Q: How does a small protein grip a surface where aromatic and aliphatic side chains lie among acidic ones? It has to cover the greasy parts without leaving the polar groups short of partners. The target here is the ribosomal silencing factor RsfS from Eubacteriales, and the binder is a 94-residue minibinder.

The target sequence is: MKLEAIEQFAAVAVDSLEDKRAIDVEVLKVTPKTTLADVFIVATGTSNTHIKTLAASVEEKLKEVHNLRPHHIEGLEAQNWVLLDYGDLIVHLMLEEDRMFYNLESLWRTSLQQV

The starting binder is: PNASEAKTKEELLELIKERLERMGILSERKKRVLVAYAEEVIEEVEGLSDKEKLEYMLRKGEEYYEKNRIKRKTAFGVAVLIIARDVLEFYRAQ

Backbone model:
């Protein structure tokens, strides 16, 4: 998939998260060192219910705008960390405490990128 | 807690177990597999360069995905990356 298409999908996901008042929406270009994806989106929800709303909004908007469905979703039962797998784009929705504890942003900005 | 503050391999492993325990997105089976992964890579990367450490841990991660029939684009795969970061930070601080 071309980077331009992934960026279009990411833009729709970011807009849907902002419409539902997600906190600190970040787009991370996670270059090929790890082969997990090309882009992560990380966003904070204020509660398990808010994370559920954020996940539903992303699903609905990507289906509506691009007819794009996730390959799989993880964490819907617990809802303190939800992962939406769109292949080369992965969306992470987390409570602030979990986001800070795992610090996904550091995986590419300092620790793994300095190898 | 920061992996660079762990003074021993045992302390590093306990930090990793704490991170995994808190990951409600992972099943208990997957947490046990990730502990085994961490135990192996902590020992096997000692003495390697940072580049060699990362390459080893990612290659070993691929073996664990295959033998446990787990896809890399999952929370399990993210946990492998978190463990690799912690191991790198631990050894850099030694």
């Amino acid at each position: 998939m071309k980077l331009e298409a992934i960026e279009q999908f990411a833009a729709v996901a970011v807009d849907s998260l902002e419409d539902k008042r997600a906190i600190d929406v970040e787009v991370l270009k996670v270059t090929p060192k790890t082969t997990l994806a090309d882009v992560f989106i990380v966003a904070t929800g204020t509660s398990n219910t808010h994370i559920k709303t954020l996940a539903a909004s992303v699903e609905e908007k990507l289906k509506e705008v691009h007819n794009l469905r996730p390959h799989h979703i993880e964490g819907l039962e617990a809802q303190n960390w939800v992962l939406l797998d769109y292949g080369d784009l992965i969306v992470h929705l987390m409570l602030e405490e979990d986001r800070m504890f795992y610090n996904l942003e550091s995986l590419w900005r300092t620790s793994l990128q300095q190898v | 807690p920061n992996a660079s503050e762990a003074k021993t391999k045992e302390e590093l492993l306990e930090l990793i177990k704490e991170r995994l325990e808190r990951m409600g997105i992972l099943s208990e089976r997957k947490k046990r597999v990730l502990v085994a992964y961490a135990e192996e890579v902590i020992e096997e990367v000692e003495g390697l360069s940072d580049k060699e450490k990362l390459e080893y841990m990612l290659r070993k991660g691929e073996e664990y995905y295959e033998k446990n029939r787990i896809k890399r684009k999952t929370a399990f795969g993210v946990a492998v990356l978190i463990i690799a970061r912690d191991v790198l930070e631990f050894y850099r601080a030694q």

A: Every structure and binding outcome discussed here is a computed prediction, and none comes from an assay. Each round makes replacements in the incumbent, the best design so far, and is judged against it.

Q: Round one changes Arg22 to Trp in the binder's first helix. The arginine forms a salt bridge with target Asp98, hydrogen-bonds to the backbone of Glu97 and rests on Phe101. Is the variant a weaker or stronger partner?

A: Weaker, the prediction suggests. Trp22 lies against target Glu97 and Phe101, and its backbone bonds to Tyr102. The salt bridge is gone, and a neutral ring probably cannot make up for a positive charge beside this acidic patch.

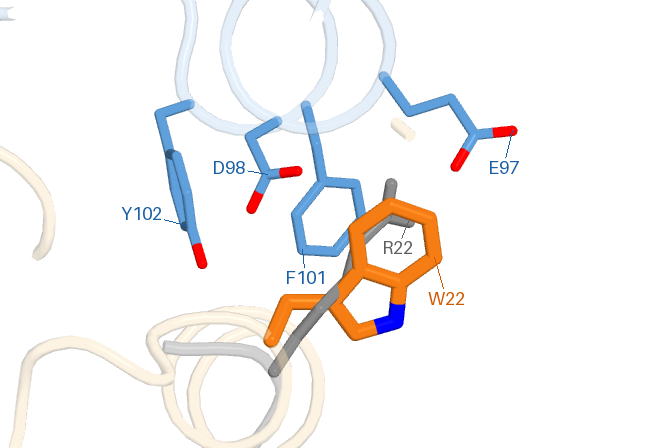
Arg22 to Trp, with the old side chain in gray, the new one in orange, and target Glu97, Asp98, Phe101 and Tyr102 in blue. Throughout, dashed lines are the polar contacts of just the one model drawn; the text goes by what most predictions agree on, which may be fewer bonds.

Q: Round two changes Gly24 to Lys, in a binder loop where the glycine only grazes target Ala78. Better, worse or a tie?

A: A predicted tie, so the incumbent stays. The lysine just brushes target Asn80, apparently too lightly to matter.

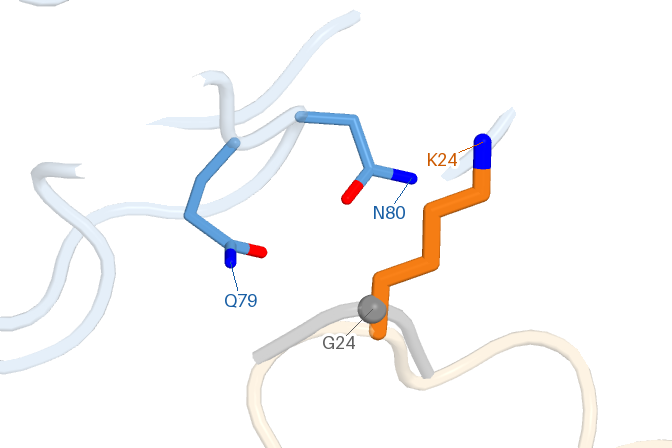
Gly24 to Lys, near target Gln79 and Asn80.

Q: Round three changes Arg72 to Ser, in the loop before the binder's fourth helix. The arginine leans on target Thr35 and Leu36. How is binding affected?

A: Positively, in the model, and this becomes the incumbent. Ser72 hydrogen-bonds to target Glu74. Contacts shift nearby: binder Ile25 and Thr74 now reach target Leu83, while binder Lys73 leaves target Leu36 and Gly87. The gain may come from this resettling more than from any single bond.

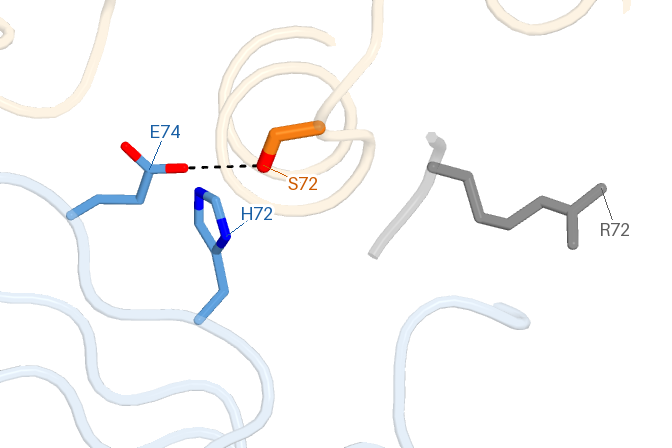
Arg72 to Ser, near target His72 and Glu74, with the old binder laid onto the new pose.

Q: Round four changes Lys51 to Asp in the binder's third helix, where the lysine scarcely reaches target Val115. Is binding tighter, looser or the same?

A: The same, as computed, and Lys51 stays. The aspartate finds no lasting contact, so the charge at this fringe position seems to matter little.

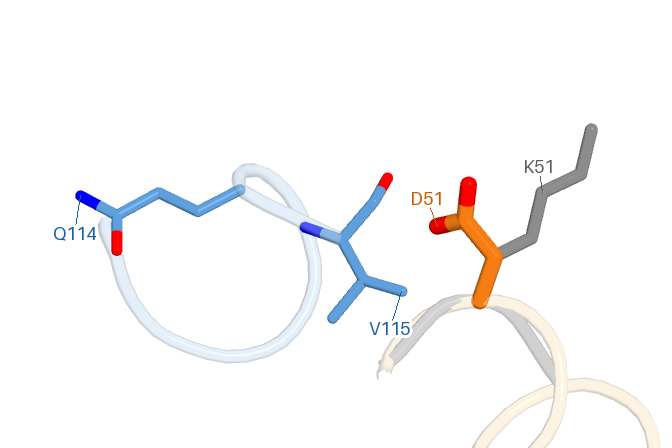
Lys51 to Asp, with target Gln114 and Val115.

Q: Round five changes Arg85 to Tyr in the binder's fourth helix. The arginine hydrogen-bonds to the target backbone at Tyr102 and Asn103 and to Ser106, and lies against Leu107 and Ser111. Does this cost any binding?

A: Yes, predicted binding is lost. Tyr85 still touches target Leu107 and Ser111 but makes none of those hydrogen bonds. A rigid phenol is probably a poor substitute for arginine's spread of donors.

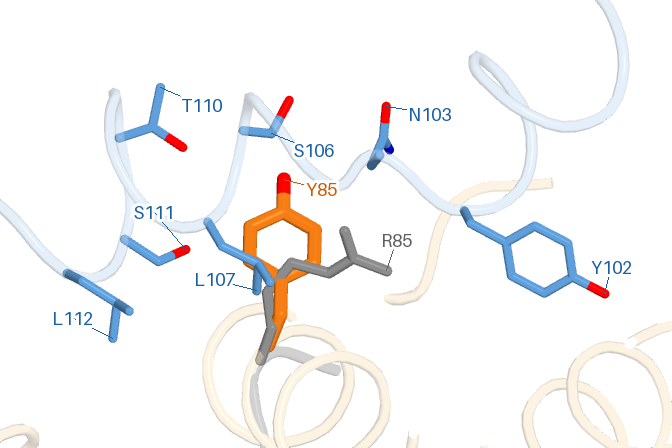
Arg85 to Tyr, with target Tyr102, Asn103, Ser106, Leu107 and Ser111.

Q: Round six changes the binder's Ser72, which bonds to target Glu74, to Lys. Does that improve affinity?

A: No, predicted affinity is steady, and Ser72 stays. Lys72 hydrogen-bonds to target Thr35 and touches Leu36, apparently an even trade. Since lysine does about as well as serine, simply removing a positive charge is unlikely to explain round three.

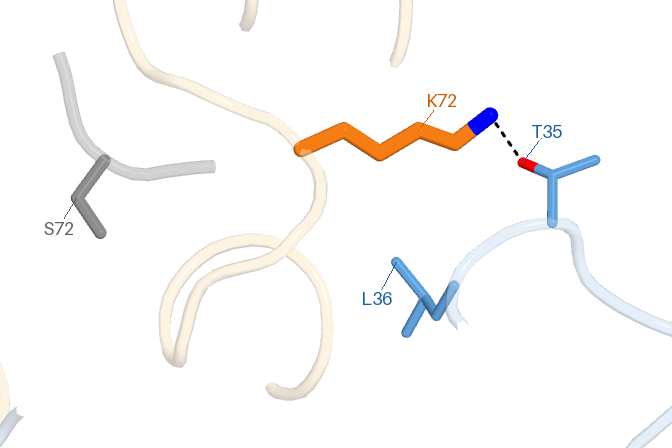
Ser72 to Lys, near target Thr35 and Leu36, with the old binder laid onto the new pose.

Q: Round seven changes Ile25 to Met. This binder loop residue sits against target Glu74, Trp81 and Leu83. Does that make a weaker or stronger partner?

A: Stronger, by prediction, and Met25 joins the incumbent. It touches the same target residues. Elsewhere, binder Val78 meets target His92, binder Leu81 meets target Phe40, and the backbone of binder Ala75 bonds to target Glu74. A flexible, unbranched side chain may let the fourth helix settle more closely.

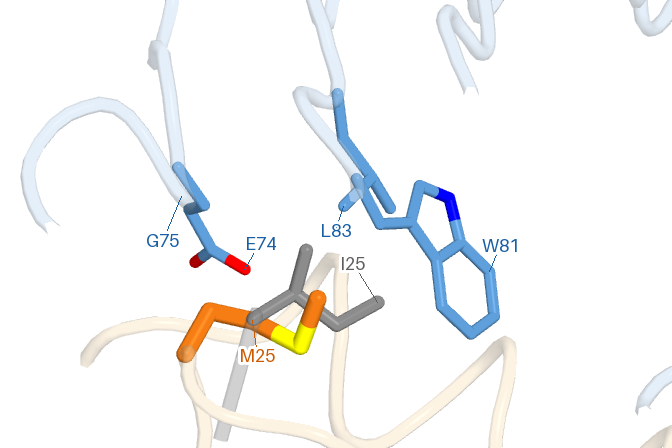
Ile25 to Met, with target Glu74, Gly75, Trp81 and Leu83.

Q: Round eight changes binder Arg85 to Ser. The arginine still bonds to target Tyr102, Asn103 and Ser106. Would you call it better, worse or a tie?

A: Worse, in the prediction. Ser85 touches target Leu107 and bonds to Ser111, but seems too short to reach the backbone that arginine holds.

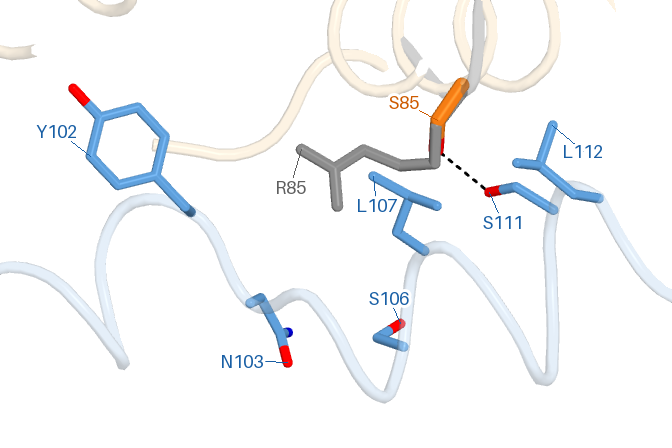
Arg85 to Ser, with target Tyr102, Asn103, Ser106, Leu107 and Ser111.

Q: Round nine combines Arg22 to Val with Arg85 to Asn in the binder. The first arginine pairs with target Asp98 and touches Phe101, and the second bonds to target Tyr102, Asn103 and Ser106. What happens to binding?

A: It is predicted to fall sharply. Val22 keeps target Phe101 but has no salt bridge. Asn85 keeps target Ser106 and Leu107 but misses the backbone. Both losses plausibly contribute, though their shares cannot be separated.

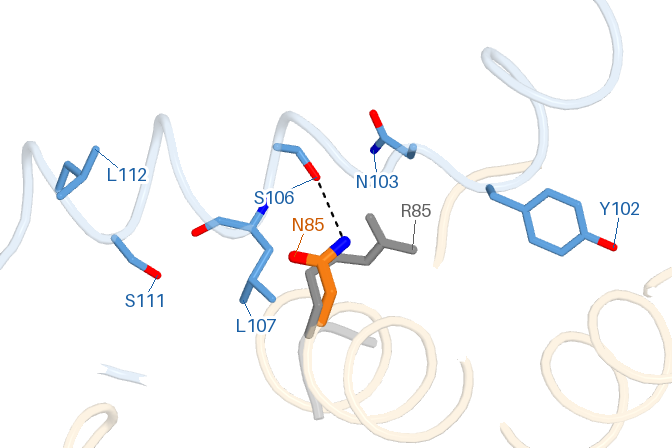
Arg85 to Asn, with target Tyr102, Asn103, Ser106 and Leu107.

Q: Round ten changes Ala36 to Glu in the binder's second helix, where the alanine has no consistent contact with the target. What is the verdict: tighter, looser or the same?

A: The same, as modelled, so Ala36 stays. The glutamate does not engage the target either, which probably explains it.

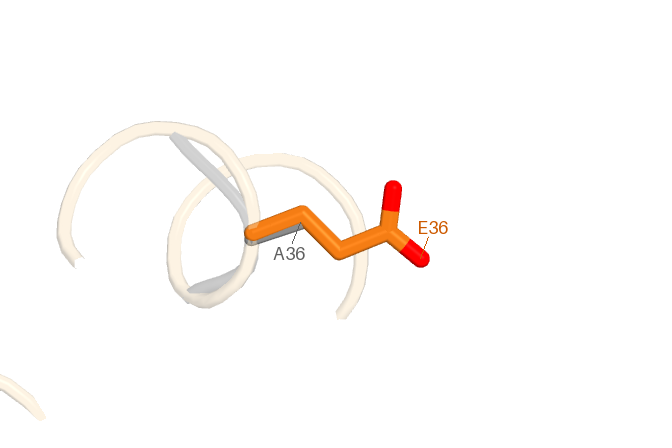
Ala36 to Glu, with no target residue close enough to be drawn.

Q: Round eleven changes Leu81 to Asp in the binder's fourth helix. The leucine nestles against target Thr34, Phe40 and Leu107. Is there a cost in binding?

A: Yes, computed binding weakens. Asp81 hydrogen-bonds to target Thr34 and Trp108 and touches Leu112, while binder Arg92 loses target Ser111. The new bonds probably do not repay the cost of stripping water from a carboxylate in largely nonpolar surroundings.

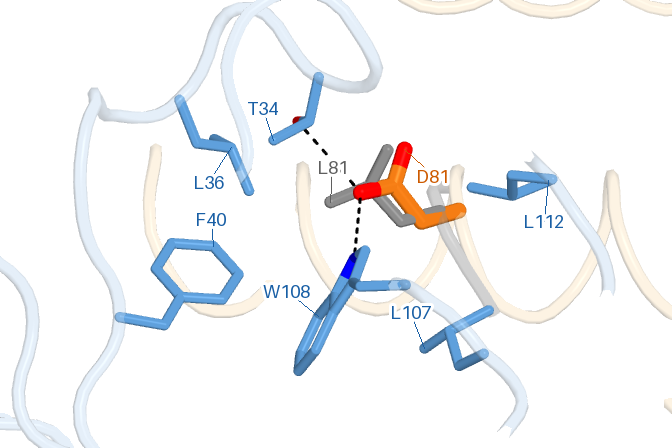
Leu81 to Asp, with target Thr34, Phe40, Leu107, Trp108 and Leu112.

Q: Round twelve pairs Arg22 to Glu with Ala75 to Met. Binder Arg22 contacts target Asp98 and Phe101, and Ala75, in the binder's fourth helix, bonds through its backbone to target Glu74. Does affinity improve?

A: No, predicted affinity drops steeply. Glu22 still touches target Phe101 but loses the salt bridge. Met75 lies on target Trp81 without the bond to Glu74, and binder Met25 and Val78 lose target Leu83 and His92, respectively. Charge repulsion at 22 and crowding at 75 are both plausible, but neither replacement is tested alone.

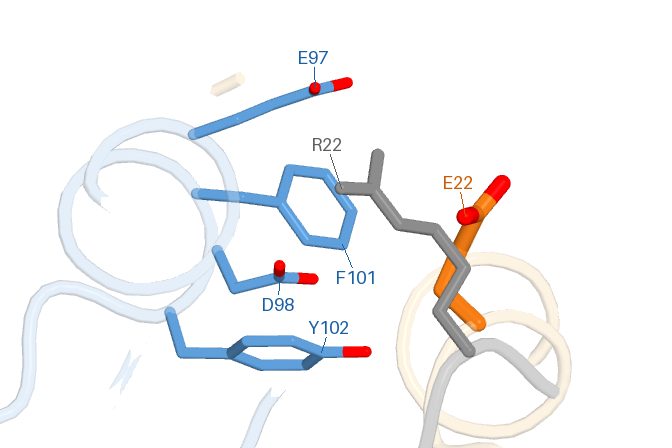
Arg22 to Glu, with target Glu97, Asp98, Phe101 and Tyr102.

Q: Round thirteen combines Arg19 to Lys in the binder's first helix with Val78 to Trp in its fourth. Arg19 lies against target Phe101 and Tyr102 and bonds to the Phe101 backbone. Val78 touches target Trp81 and His92. Is this partner weaker or stronger?

A: Weaker, it appears from the model. Lys19 keeps the aromatic contacts but loses the bond to Phe101. Trp78 spreads across target Leu36, Phe40, Leu83, Ile90, His92, Leu107 and Trp108, so broader contact is no guarantee of a gain. The lost bond, the ring's bulk or both could be responsible.

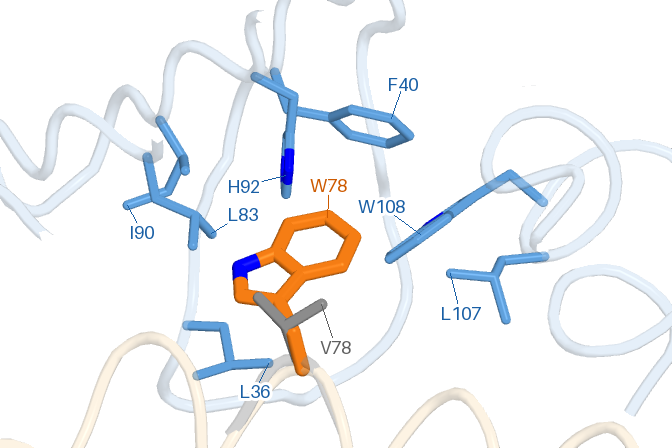
Val78 to Trp, with target Leu36, Phe40, Leu83, Ile90, His92, Leu107 and Trp108.

Q: Round fourteen changes binder Met25, which rests on target Glu74, Trp81 and Leu83, to Val. Better, worse or tied?

A: Worse, as predicted. Val25 keeps target Trp81 and Leu83 but trades Glu74 for Gly75. Like isoleucine, valine is shorter than methionine and branches next to the backbone, which may fit this spot less well.

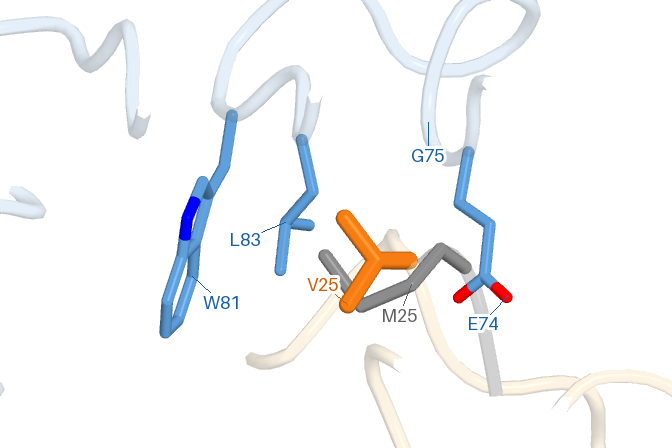
Met25 to Val, with target Glu74, Gly75, Trp81 and Leu83.

Q: Round fifteen combines Gly24 to Lys in the binder's loop with Lys30 to Asp in its second helix. Neither old residue keeps steady contact with the target. How is binding affected?

A: Positively, by prediction, and both replacements enter the incumbent. Lys24 rests on target Ala78, while Asp30 makes no lasting contact. Binder Arg22 adds a salt bridge to target Glu97, and binder Leu54 reaches target Pro32. Target Glu74 gains a bond with the backbone of binder Lys73 and loses the one with Ser72. Lys24 alone gives a tie on the starting design, so the gain could reflect Asp30, the pair or the intervening changes.

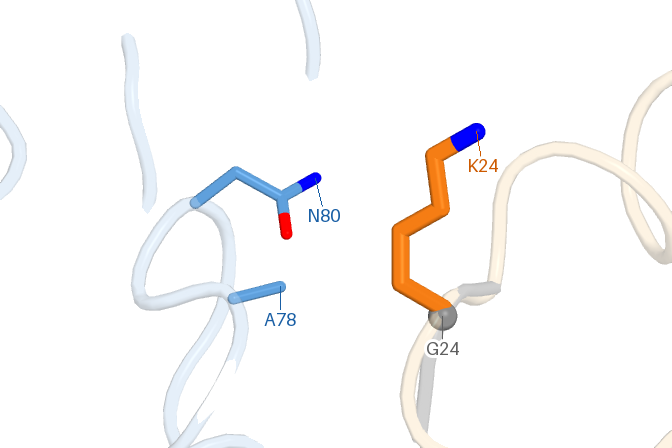
Gly24 to Lys, near target Ala78 and Asn80.

Q: Round sixteen changes binder Lys24 to Gly and Met25 to Ile. The lysine touches target Ala78, and the methionine touches target Glu74, Trp81 and Leu83. Tighter, looser or the same?

A: Much looser, as computed. Gly24 only skims the target, and Ile25 keeps methionine's partners. Binder Lys73 and Thr74 lose their backbone bonds to target Glu74, although binder Ser72 regains its bond there. Binder Glu62 also loses its bond to target Thr35. This loop may help seat the rest of the binder, but neither replacement can take all the blame.

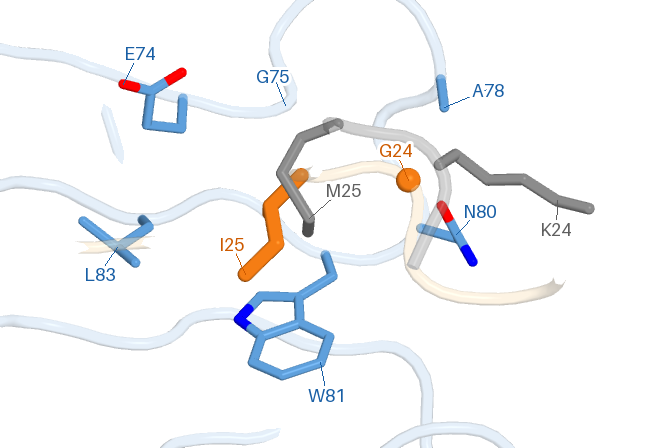
Lys24 to Gly and Met25 to Ile, with target Glu74, Gly75, Ala78, Asn80, Trp81 and Leu83.

Q: Which design is best overall?

A: The incumbent from round fifteen, carrying Gly24 to Lys, Ile25 to Met, Lys30 to Asp and Arg72 to Ser. It is predicted to bind far better than the start, and its interface is modelled with confidence.

Its sequence is: PNASEAKTKEELLELIKERLERMKMLSERDKRVLVAYAEEVIEEVEGLSDKEKLEYMLRKGEEYYEKNRIKSKTAFGVAVLIIARDVLEFYRAQ

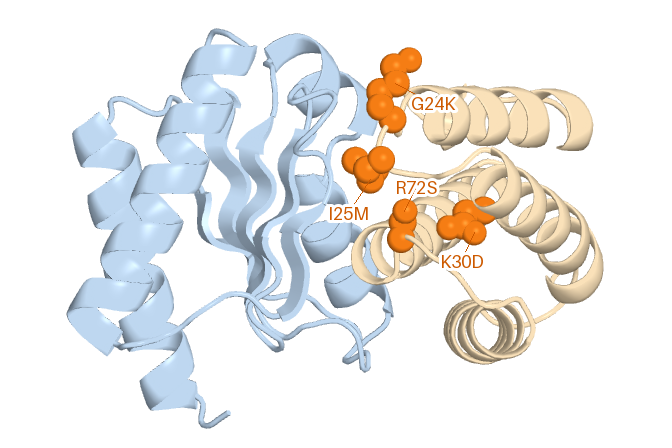
The final complex, with the target in pale blue, the binder in pale orange and the side chains that differ from the start as orange spheres.

Q: What does this target want from a binder?

A: The predictions favor arginine at binder position 22, facing target Glu97 and Asp98, and at 85, reaching the target backbone at Tyr102 and Asn103. They favor methionine over isoleucine or valine at 25, against target Trp81 and Leu83, and nonpolar leucine over aspartate at 81, beside target Leu107. The best design also bonds the backbone of binder residues 73 to 75 to target Glu74.

Support for binder Arg19, Ala75 and Val78, and for Lys24 with Asp30, comes only from paired replacements. Binder position 72 accepts serine or lysine, and 36 and 51 tolerate the acids tried. The predictions argue against giving up the arginines at 22 and 85, putting a charge into the nonpolar patch, and assuming that a bigger side chain will fit better.